Target, a nuclear transport factor 2 family protein from an Acidimicrobiia bacterium: MNLDLATVTTSPANDSGASLNADDRAAIADLLYAYAWHLDRNEPEEVGEVFSEDASLDYGPEYPTIVGRREIVEAVARGQREIFSGCSHHISNVRISPAGDEEAAVTSYVYSWTQYRSGAPDGDMWGQYHCRVRRTDEGWRIAEMVLRVAGMKNFHRGSMHPIGRRP

Starting design, a 76-residue minibinder: GRTPEDRAEDAAIKARLKAILDRLIELRQSGGASKEEIQAPKDEAEALIRELAERNGLPYEETRRRVAQELGPPPV

Co-folded model of the target and the binder:
């Protein structure tokens, strides 16, 4: 039996014809791991480094998409300062689908645990990051990130984009 | 231009907006708030955003985006 753990053979975006080498795939996946790592360590500037300068971040329909790396950094920093006293983000099930030579679609699962400065009960969120990543002069960067939610408990946000579970 | 009095009034509107957005967070975390209980503060926030847009001569959607980026719940 041949187990090729570096290859995903089924994907909605496997029709591109473009290929990404193993180093590209590792760098792309690391964007999500770094995002989680720096968020959990309260390092907003480093969180910003996984994004392209013009990136967008969409965490649900109740609030407009955040546009711009600097705006993302400022929003994260404010949350860490004012709302969150701790968090832990767990990335898994990363799937990468090439979309031409300079872009890829990336999905991952995320589970997050959040502790609140208010003393509210800890929050839980089960969801997926749906990203478009782009090759830049500085390496691969997240150009778009959309959070889709399967479920939440005690979470600080309401109305979220659903993961699209079929009835 | 914008006078010191205009900036003070804008700040007062933003402070009210922040309080409403923080209340929305609390309501969502309680687990017991109805859709109607969530909708009332949302409507209040929307009215304040429209007031802020009018005062600053900006489109509503741009003002809403700026308020969300400055005052809304962060991405975590």
């Amino acid at each position: 039996m041949n187990l090729d753990l570096a290859t995903v053979t089924t994907s909605p975006a496997n029709d591109s014809g473009a290929s990404l080498n193993a180093d590209d795939r590792a760098a792309i996946a690391d964007l999500l791991y770094a995002y989680a790592w720096h968020l959990d360590r309260n390092e907003p500037e480093e969180v910003g480094e996984v994004f392209s300068e013009d990136a967008s971040l969409d965490y649900g329909p109740e609030y407009p998409t955040i546009v711009g790396r600097r705006e993302i950094v400022e929003a994260v920093a404010r949350g860490q300062r004012e709302i969150f006293s701790g968090c832990s983000h767990h990335i898994s099930n990363v799937r990468i689908s090439p979309a031409g030579d300079e872009e890829a679609a990336v999905t991952s699962y995320v589970y997050s645990w959040t502790q609140y400065r208010s003393g509210a009960p800890d929050g839980d969120m089960w969801g997926q990051y749906h990203c478009r990543v782009r090759r830049t002069d500085e390496g691969w960067r997240i150009a778009e990130m959309v959070l889709r939610v399967a479920g939440m408990k005690n979470f600080h946000r309401g109305s979220m984009h659903p993961i699209g579970r079929r009835p | 231009g914008r006078t010191p009095e205009d900036r003070a009034e804008d700040a007062a509107i933003k402070a009210r907006l922040k309080a409403i957005l923080d209340r929305l967070i609390e309501l969502r975390q309680s687990g017991g708030a109805s859709k109607e209980e969530i909708q009332a503060p949302k409507d209040e926030a929307e009215a304040l955003i429209r007031e802020l847009a009018e005062r600053n001569g900006l489109p509503y959607e741009e003002t809403r985006r700026r308020v969300a980026q400055e005052l809304g719940p962060p991405p975590v």

The site centred on a largely hydrophobic pocket lined by the target's L57, Y59, F84 and C87. Around it lay the target's E62–P64 loop, a helix carrying E71 and R78, and the N154–G158 loop. The binder set its three helices against this rim and laid its tail, P73-P74-P75-V76, in the pocket.

All structures and binding outcomes here are computational predictions, not experimental measurements. Each mutant was made from the incumbent, the best design so far, and compared with it.

## Mutant 1: R28Y + G32K + E70Q

With R28Y + G32K + E70Q, the modelled interface improved. The binder's R28 had formed a salt bridge with target E62 and leaned on R157. Tyrosine reached E62 with a hydrogen bond instead and spread its ring along target H156, R157 and G158. Binder K32 found no lasting partner, and Q70 kept the backbone hydrogen bond to target R78. The broader aromatic packing was the likeliest cause, though it was not tested separately. All three swaps were carried forward.

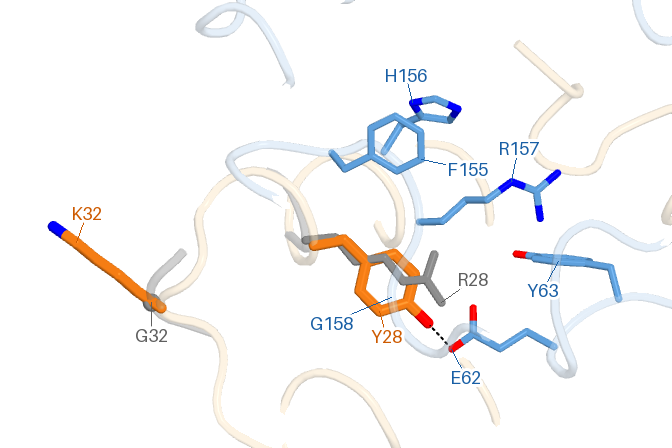
R28Y and G32K with target E62, Y63 and F155–G158; old side chains are gray, new ones orange and target residues blue. Throughout, dashed lines are the polar contacts of just the one model drawn; only those that persist from model to model count as bonds in the text.

## Mutant 2: K42I + P73V + P75N

K42I + P73V + P75N was predicted to be strongly deleterious, and the mutant could not be placed reliably. The binder's K42 had paired with target E62, its P73 had rested against target Y63 and R157, and its P75 had sat among target L57, Y59, I66, A75 and V76. Losing a charge pair, loosening the tail and putting an amide in a greasy pocket could each have contributed.

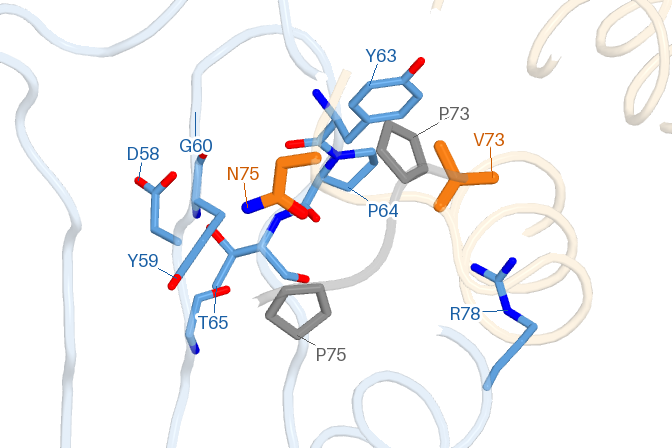
P75N and P73V laid onto the earlier design's pose, near target L57, Y59, Y63 and R78.

## Mutant 3: Q69W

Computed binding went down with Q69W. The binder's glutamine had lain against target E71 and hydrogen-bonded to its backbone. The mutant had no dependable binding mode, so it was only an inference that the rigid indole was too bulky for this edge of the site.

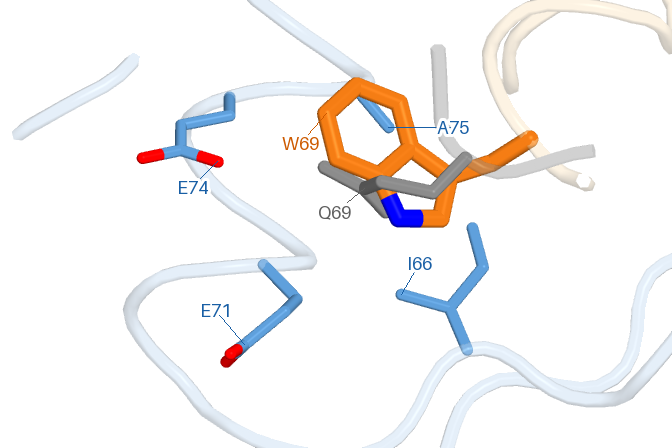
Q69W beside target I66, E71, E74 and A75.

## Mutant 4: I25L

I25L made the modelled interface deteriorate sharply. The binder's I25 had touched target H156, and with leucine no convincing complex emerged. The two side chains differ only in where they branch, so shape may have mattered here, but that modest contact did not explain so large a loss.

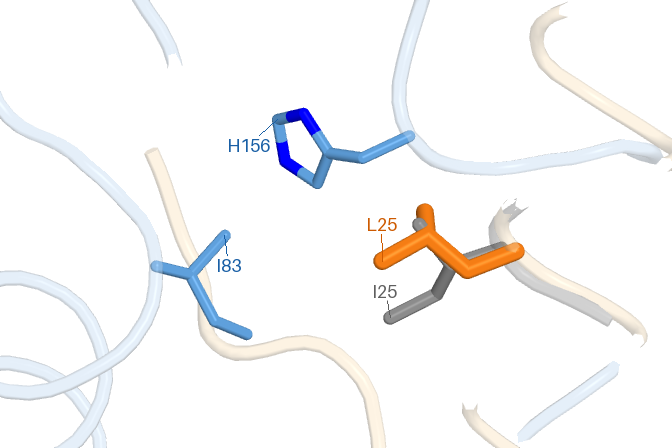
I25L next to target I83 and H156.

## Mutant 5: Y28F + R64H

The pair Y28F + R64H was predicted to be deleterious. Binder F28 preserved the ring packing on target E62 and H156–G158 but lacked the hydroxyl that had bonded to E62. Binder H64 still met target P64 but lost arginine's hydrogen bond to the E62 backbone. With packing retained, the missing polar contacts were a plausible cause, although their shares could not be separated.

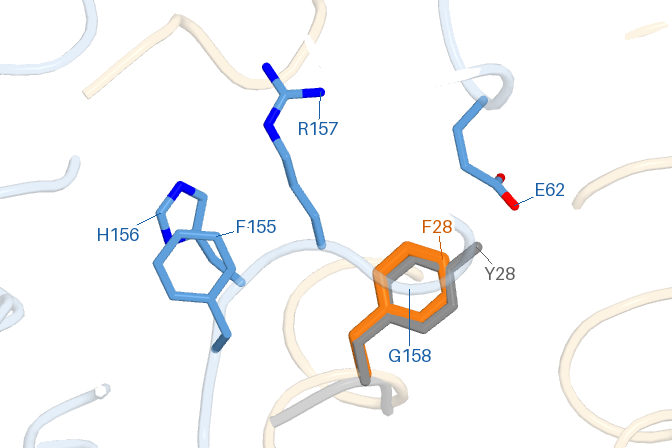
Y28F against target E62 and F155–G158.

## Mutant 6: R55L + R64K + Q69L + L71Q

Computed binding went up with R55L + R64K + Q69L + L71Q, which became the incumbent. Binder L69 stayed against target E71, giving up glutamine's hydrogen bond while its backbone bonded to target R78. Binder K64 kept the contact with target P64 but not the bond to the E62 backbone. Position 55 remained outside the interface, and 71 only grazed target R78. A salt bridge from binder K18 to target E82 also vanished, so the contacts gave no clear account of the gain.

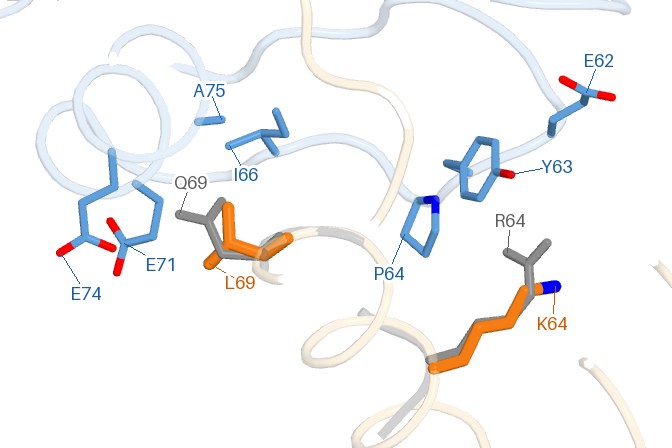
Q69L and R64K among target E62, P64, I66, E71 and A75.

## Mutant 7: Q29T + A68F + P74N

Under Q29T + A68F + P74N the modelled interface deteriorated badly, leaving the binder's position uncertain. Its Q29 had lain on target Y116, N154 and H156, its A68 on target Y63 and P64, and its P74 on target G79, I83 and F84. Asparagine seemed a poor match for that last, nonpolar patch, though the shorter residue at 29 or the ring at 68 might also have hurt.

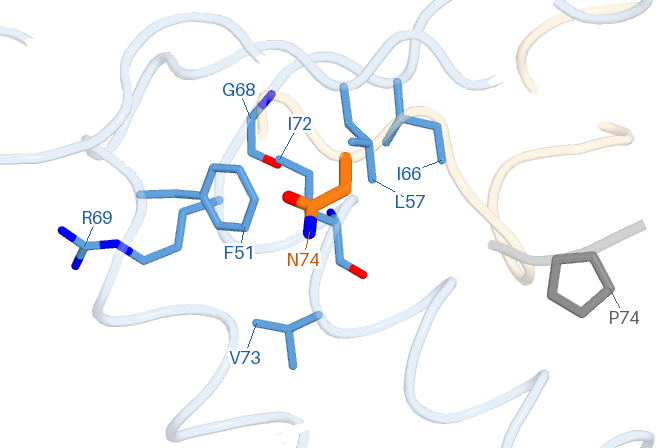
P74N laid onto the earlier design's pose, with target F51, L57, I66 and I72.

## Mutant 8: A68W + Q70W + P74F

A68W + Q70W + P74F sent computed binding far down, and no trustworthy complex resulted. Binder Q70 had held target R78 through its backbone, which a larger side chain would hardly help, while A68 and P74 had been compact residues lying directly on the target. Three added aromatics probably crowded the site, however hydrophobic they were.

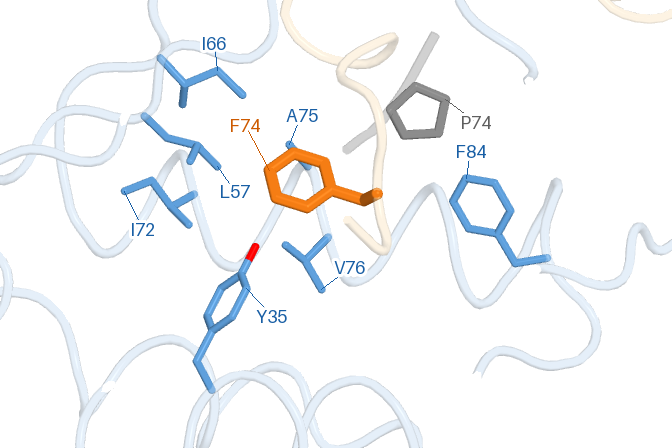
P74F laid onto the earlier design's pose, with target Y35, L57, V76 and F84.

## Mutant 9: I20V + Y28W

I20V + Y28W was predicted to be beneficial, and both swaps were kept. Binder W28 let go of target E62 but stayed on H156–G158 and reached Y63, spanning two target loops. Binder Q29 also gained a hydrogen bond to target S118. Since position 20 had no consistent contact, the larger ring was the probable source, its packing apparently repaying the lost hydrogen bond in a way phenylalanine's had not.

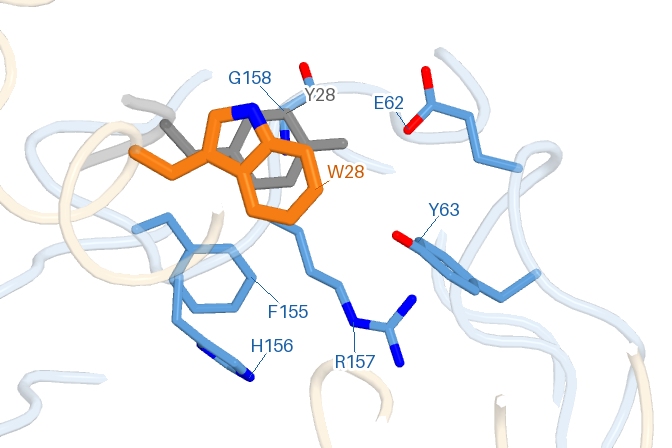
Y28W with target E62, Y63 and F155–G158.

## Mutant 10: Q29I

The modelled interface improved with Q29I, making it the incumbent. Isoleucine gave up target S118 and A120 and settled on Y116, N154 and H156. Its main chain hydrogen-bonded to target N154 and to the F155 backbone, and binder A68 gained a backbone bond to target R78. A branched, nonpolar side chain presumably suited the aromatic surface and seated the end of the first helix against the loop.

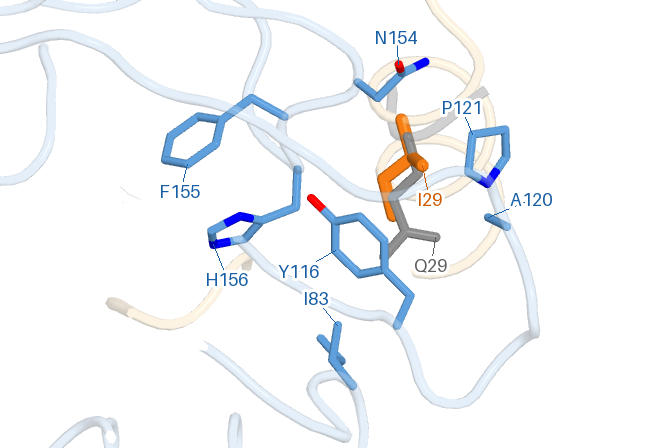
Q29I near target Y116, A120 and N154–H156.

## Mutant 11: K18E + I25R + L69Y + V76G

K18E + I25R + L69Y + V76G was predicted to be severely deleterious, with no well-defined placement. The binder's terminal V76 had nestled against target F84, C87, F155 and H156, and glycine offered nothing to fill that space. In the incumbent's geometry, binder E18 would also face the like-charged target E82, R25 would bring a charge near target I83, and Y69 would add bulk beside target E71. Any of these could have been responsible.

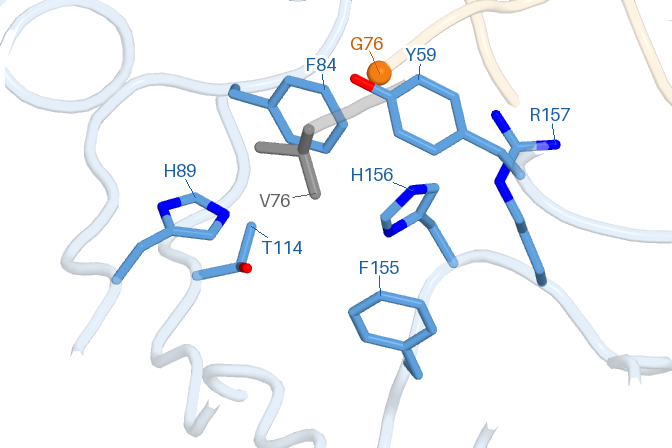
V76G among target Y59, F84, H89, F155 and H156.

## Mutant 12: R7E + W28Y + A68L

With R7E + W28Y + A68L, computed binding went down. Binder Y28 regained the hydrogen bond to target E62 but lost Y63. Binder L68 lay on target P64 instead of Y63, and its neighbour L69 moved from target E71 to Y63. Position 7 stayed clear of the target. Undoing the tryptophan was a natural suspect, but this mutant alone could not distinguish that from the shifts along the third helix.

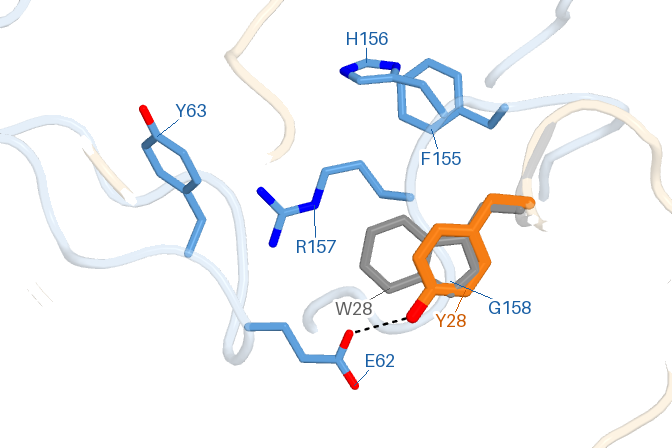
W28Y beside target E62, Y63 and F155–G158.

## Mutant 13: K64E + L69A + Q71H + P75A

The modelled interface deteriorated greatly with K64E + L69A + Q71H + P75A. Binder A75 still touched target Y59 and V76 but no longer reached target L57, I66 or A75, and binder A69 fell out of contact. Binder E64 lost a hydrogen bond to the backbone of target E62 and placed an acid near it, while H71 merely brushed target R78, as before. Underfilled hydrophobic surfaces and the reversed charge were both plausible causes.

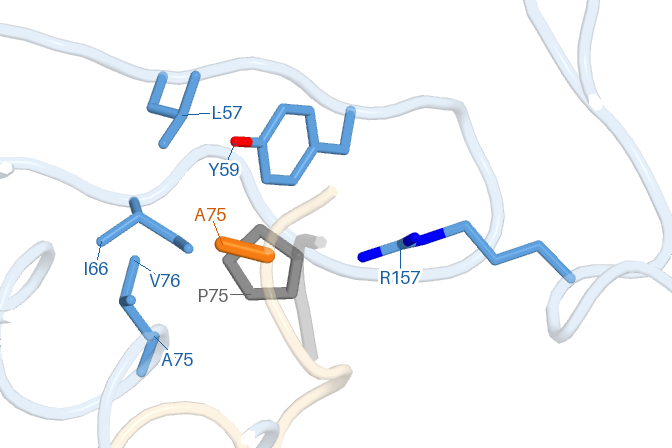
P75A with target L57, Y59, I66, A75 and V76.

## Mutant 14: P74R

On its own, P74R was predicted to be strongly deleterious. Arginine kept the contacts with target G79, I83, F84 and H156 and even added a salt bridge to E82, but it came close to the positive target R78. Binder A68 meanwhile lost target Y63 and R78, and K64 slipped off target P64. Repulsion and the loss of proline's rigidity probably outweighed the new ion pair.

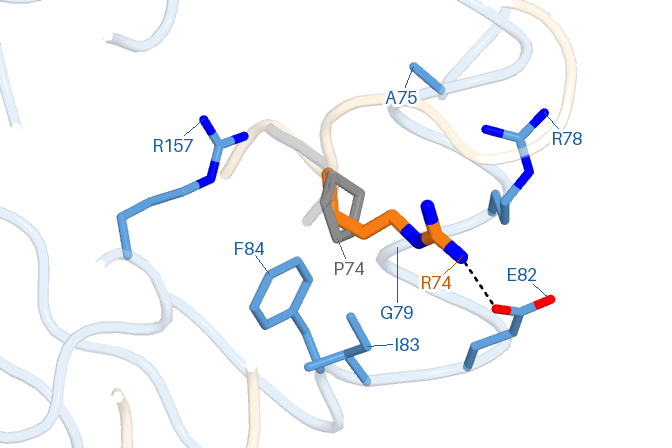
P74R amid target R78, G79, E82, I83 and F84.

## Mutant 15: I29R + P74E

Computed binding went down steeply with I29R + P74E, and the binder found no reliable seat. Both swaps put charges where nonpolar side chains had packed, at 29 against target Y116 and H156 and at 74 against target I83 and F84. Neither was isolated, but the result fitted the idea that 74 needed proline's shape more than a charge of either sign.

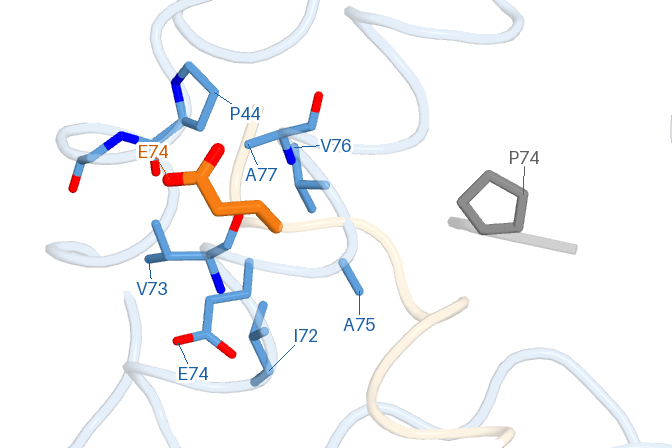
P74E laid onto the earlier design's pose, with target P44, E45 and I72–A77.

## Mutant 16: I29Q + P73A

I29Q + P73A caused a large deterioration of the modelled interface. Binder Q29 still lay on target Y116, N154 and H156, but the main-chain bonds to N154 and F155 were gone. Binder A73 kept its backbone bond to target R157 and added one to Y63, yet no longer packed against R157. Reversing the earlier gain at 29 likely explained part of the drop, and a more flexible tail may have added to it.

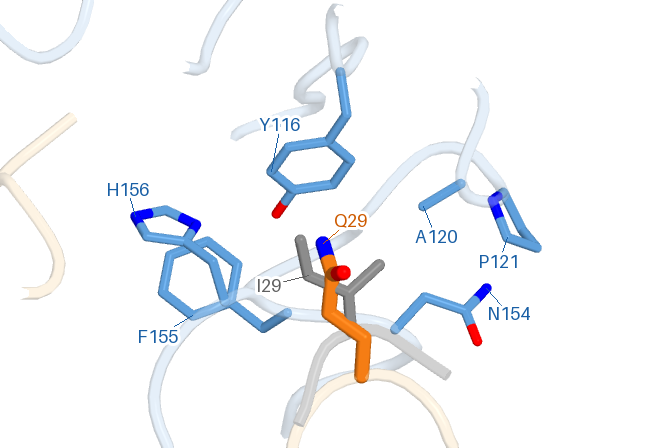
I29Q near target Y116, A120 and N154–H156.

## Mutant 17: A68L

A68L alone was predicted to be neutral, so the incumbent stayed. Leucine traded target Y63 and R78 for P64, binder L69 moved from target E71 to Y63, and binder R65 bonded to the backbone of target T65. Binder W28 and K64 lost their packing on target Y63 and P64, respectively, and gains and losses apparently cancelled. This pointed to W28Y as the likelier liability in mutant 12, although R7E was not excluded.

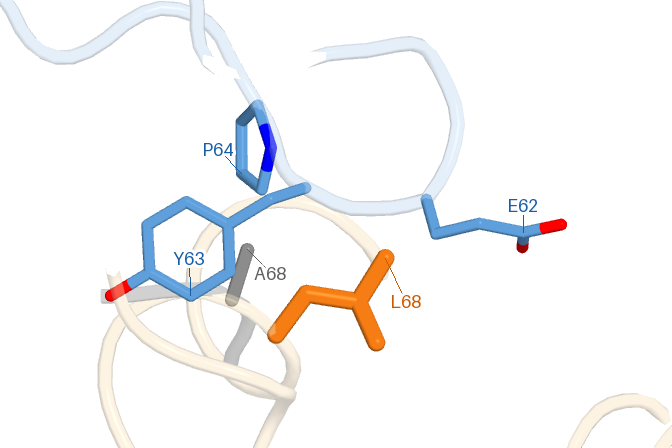
A68L beside target E62, Y63 and P64.

## The resulting design

The best design was mutant 10, with computed binding far above that of the start. It carried I20V + R28W + Q29I + G32K + R55L + R64K + Q69L + E70Q + L71Q.

Its sequence: GRTPEDRAEDAAIKARLKAVLDRLIELWISGKASKEEIQAPKDEAEALIRELAELNGLPYEETKRRVALQQGPPPV

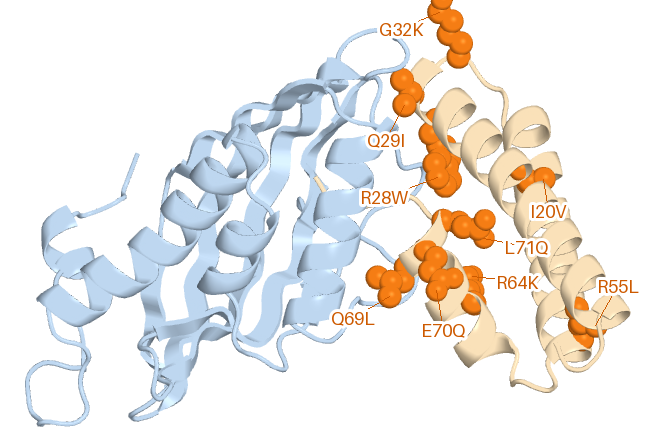
The whole final complex, with the target pale blue, the binder pale orange and side chains that differ from the start as orange spheres.

The predictions favored a stiff, nonpolar binder tail: P73 against target Y63 and R157, P74 on target I83 and F84, and P75 and V76 filling the pocket. Every mutant that altered this tail fared far worse, though only P74R did so as a single swap.

On the binder's first helix, they favored a large aromatic at 28, best of all tryptophan, along target H156–G158, and isoleucine at both 25 and 29. Elsewhere, the preferred design kept basic residues at 42 and 64 near target E62, a medium-sized aliphatic residue at 69, and backbone hydrogen bonds from the end of the third helix to target R78. Binder position 68 accepted alanine or leucine.

The models argued against charged, polar or smaller residues in the tail, leucine at 25 and tryptophan at 69. Less certainly, because other swaps came with them, they also disfavored aromatics at 68 or 74 and an acid at 64.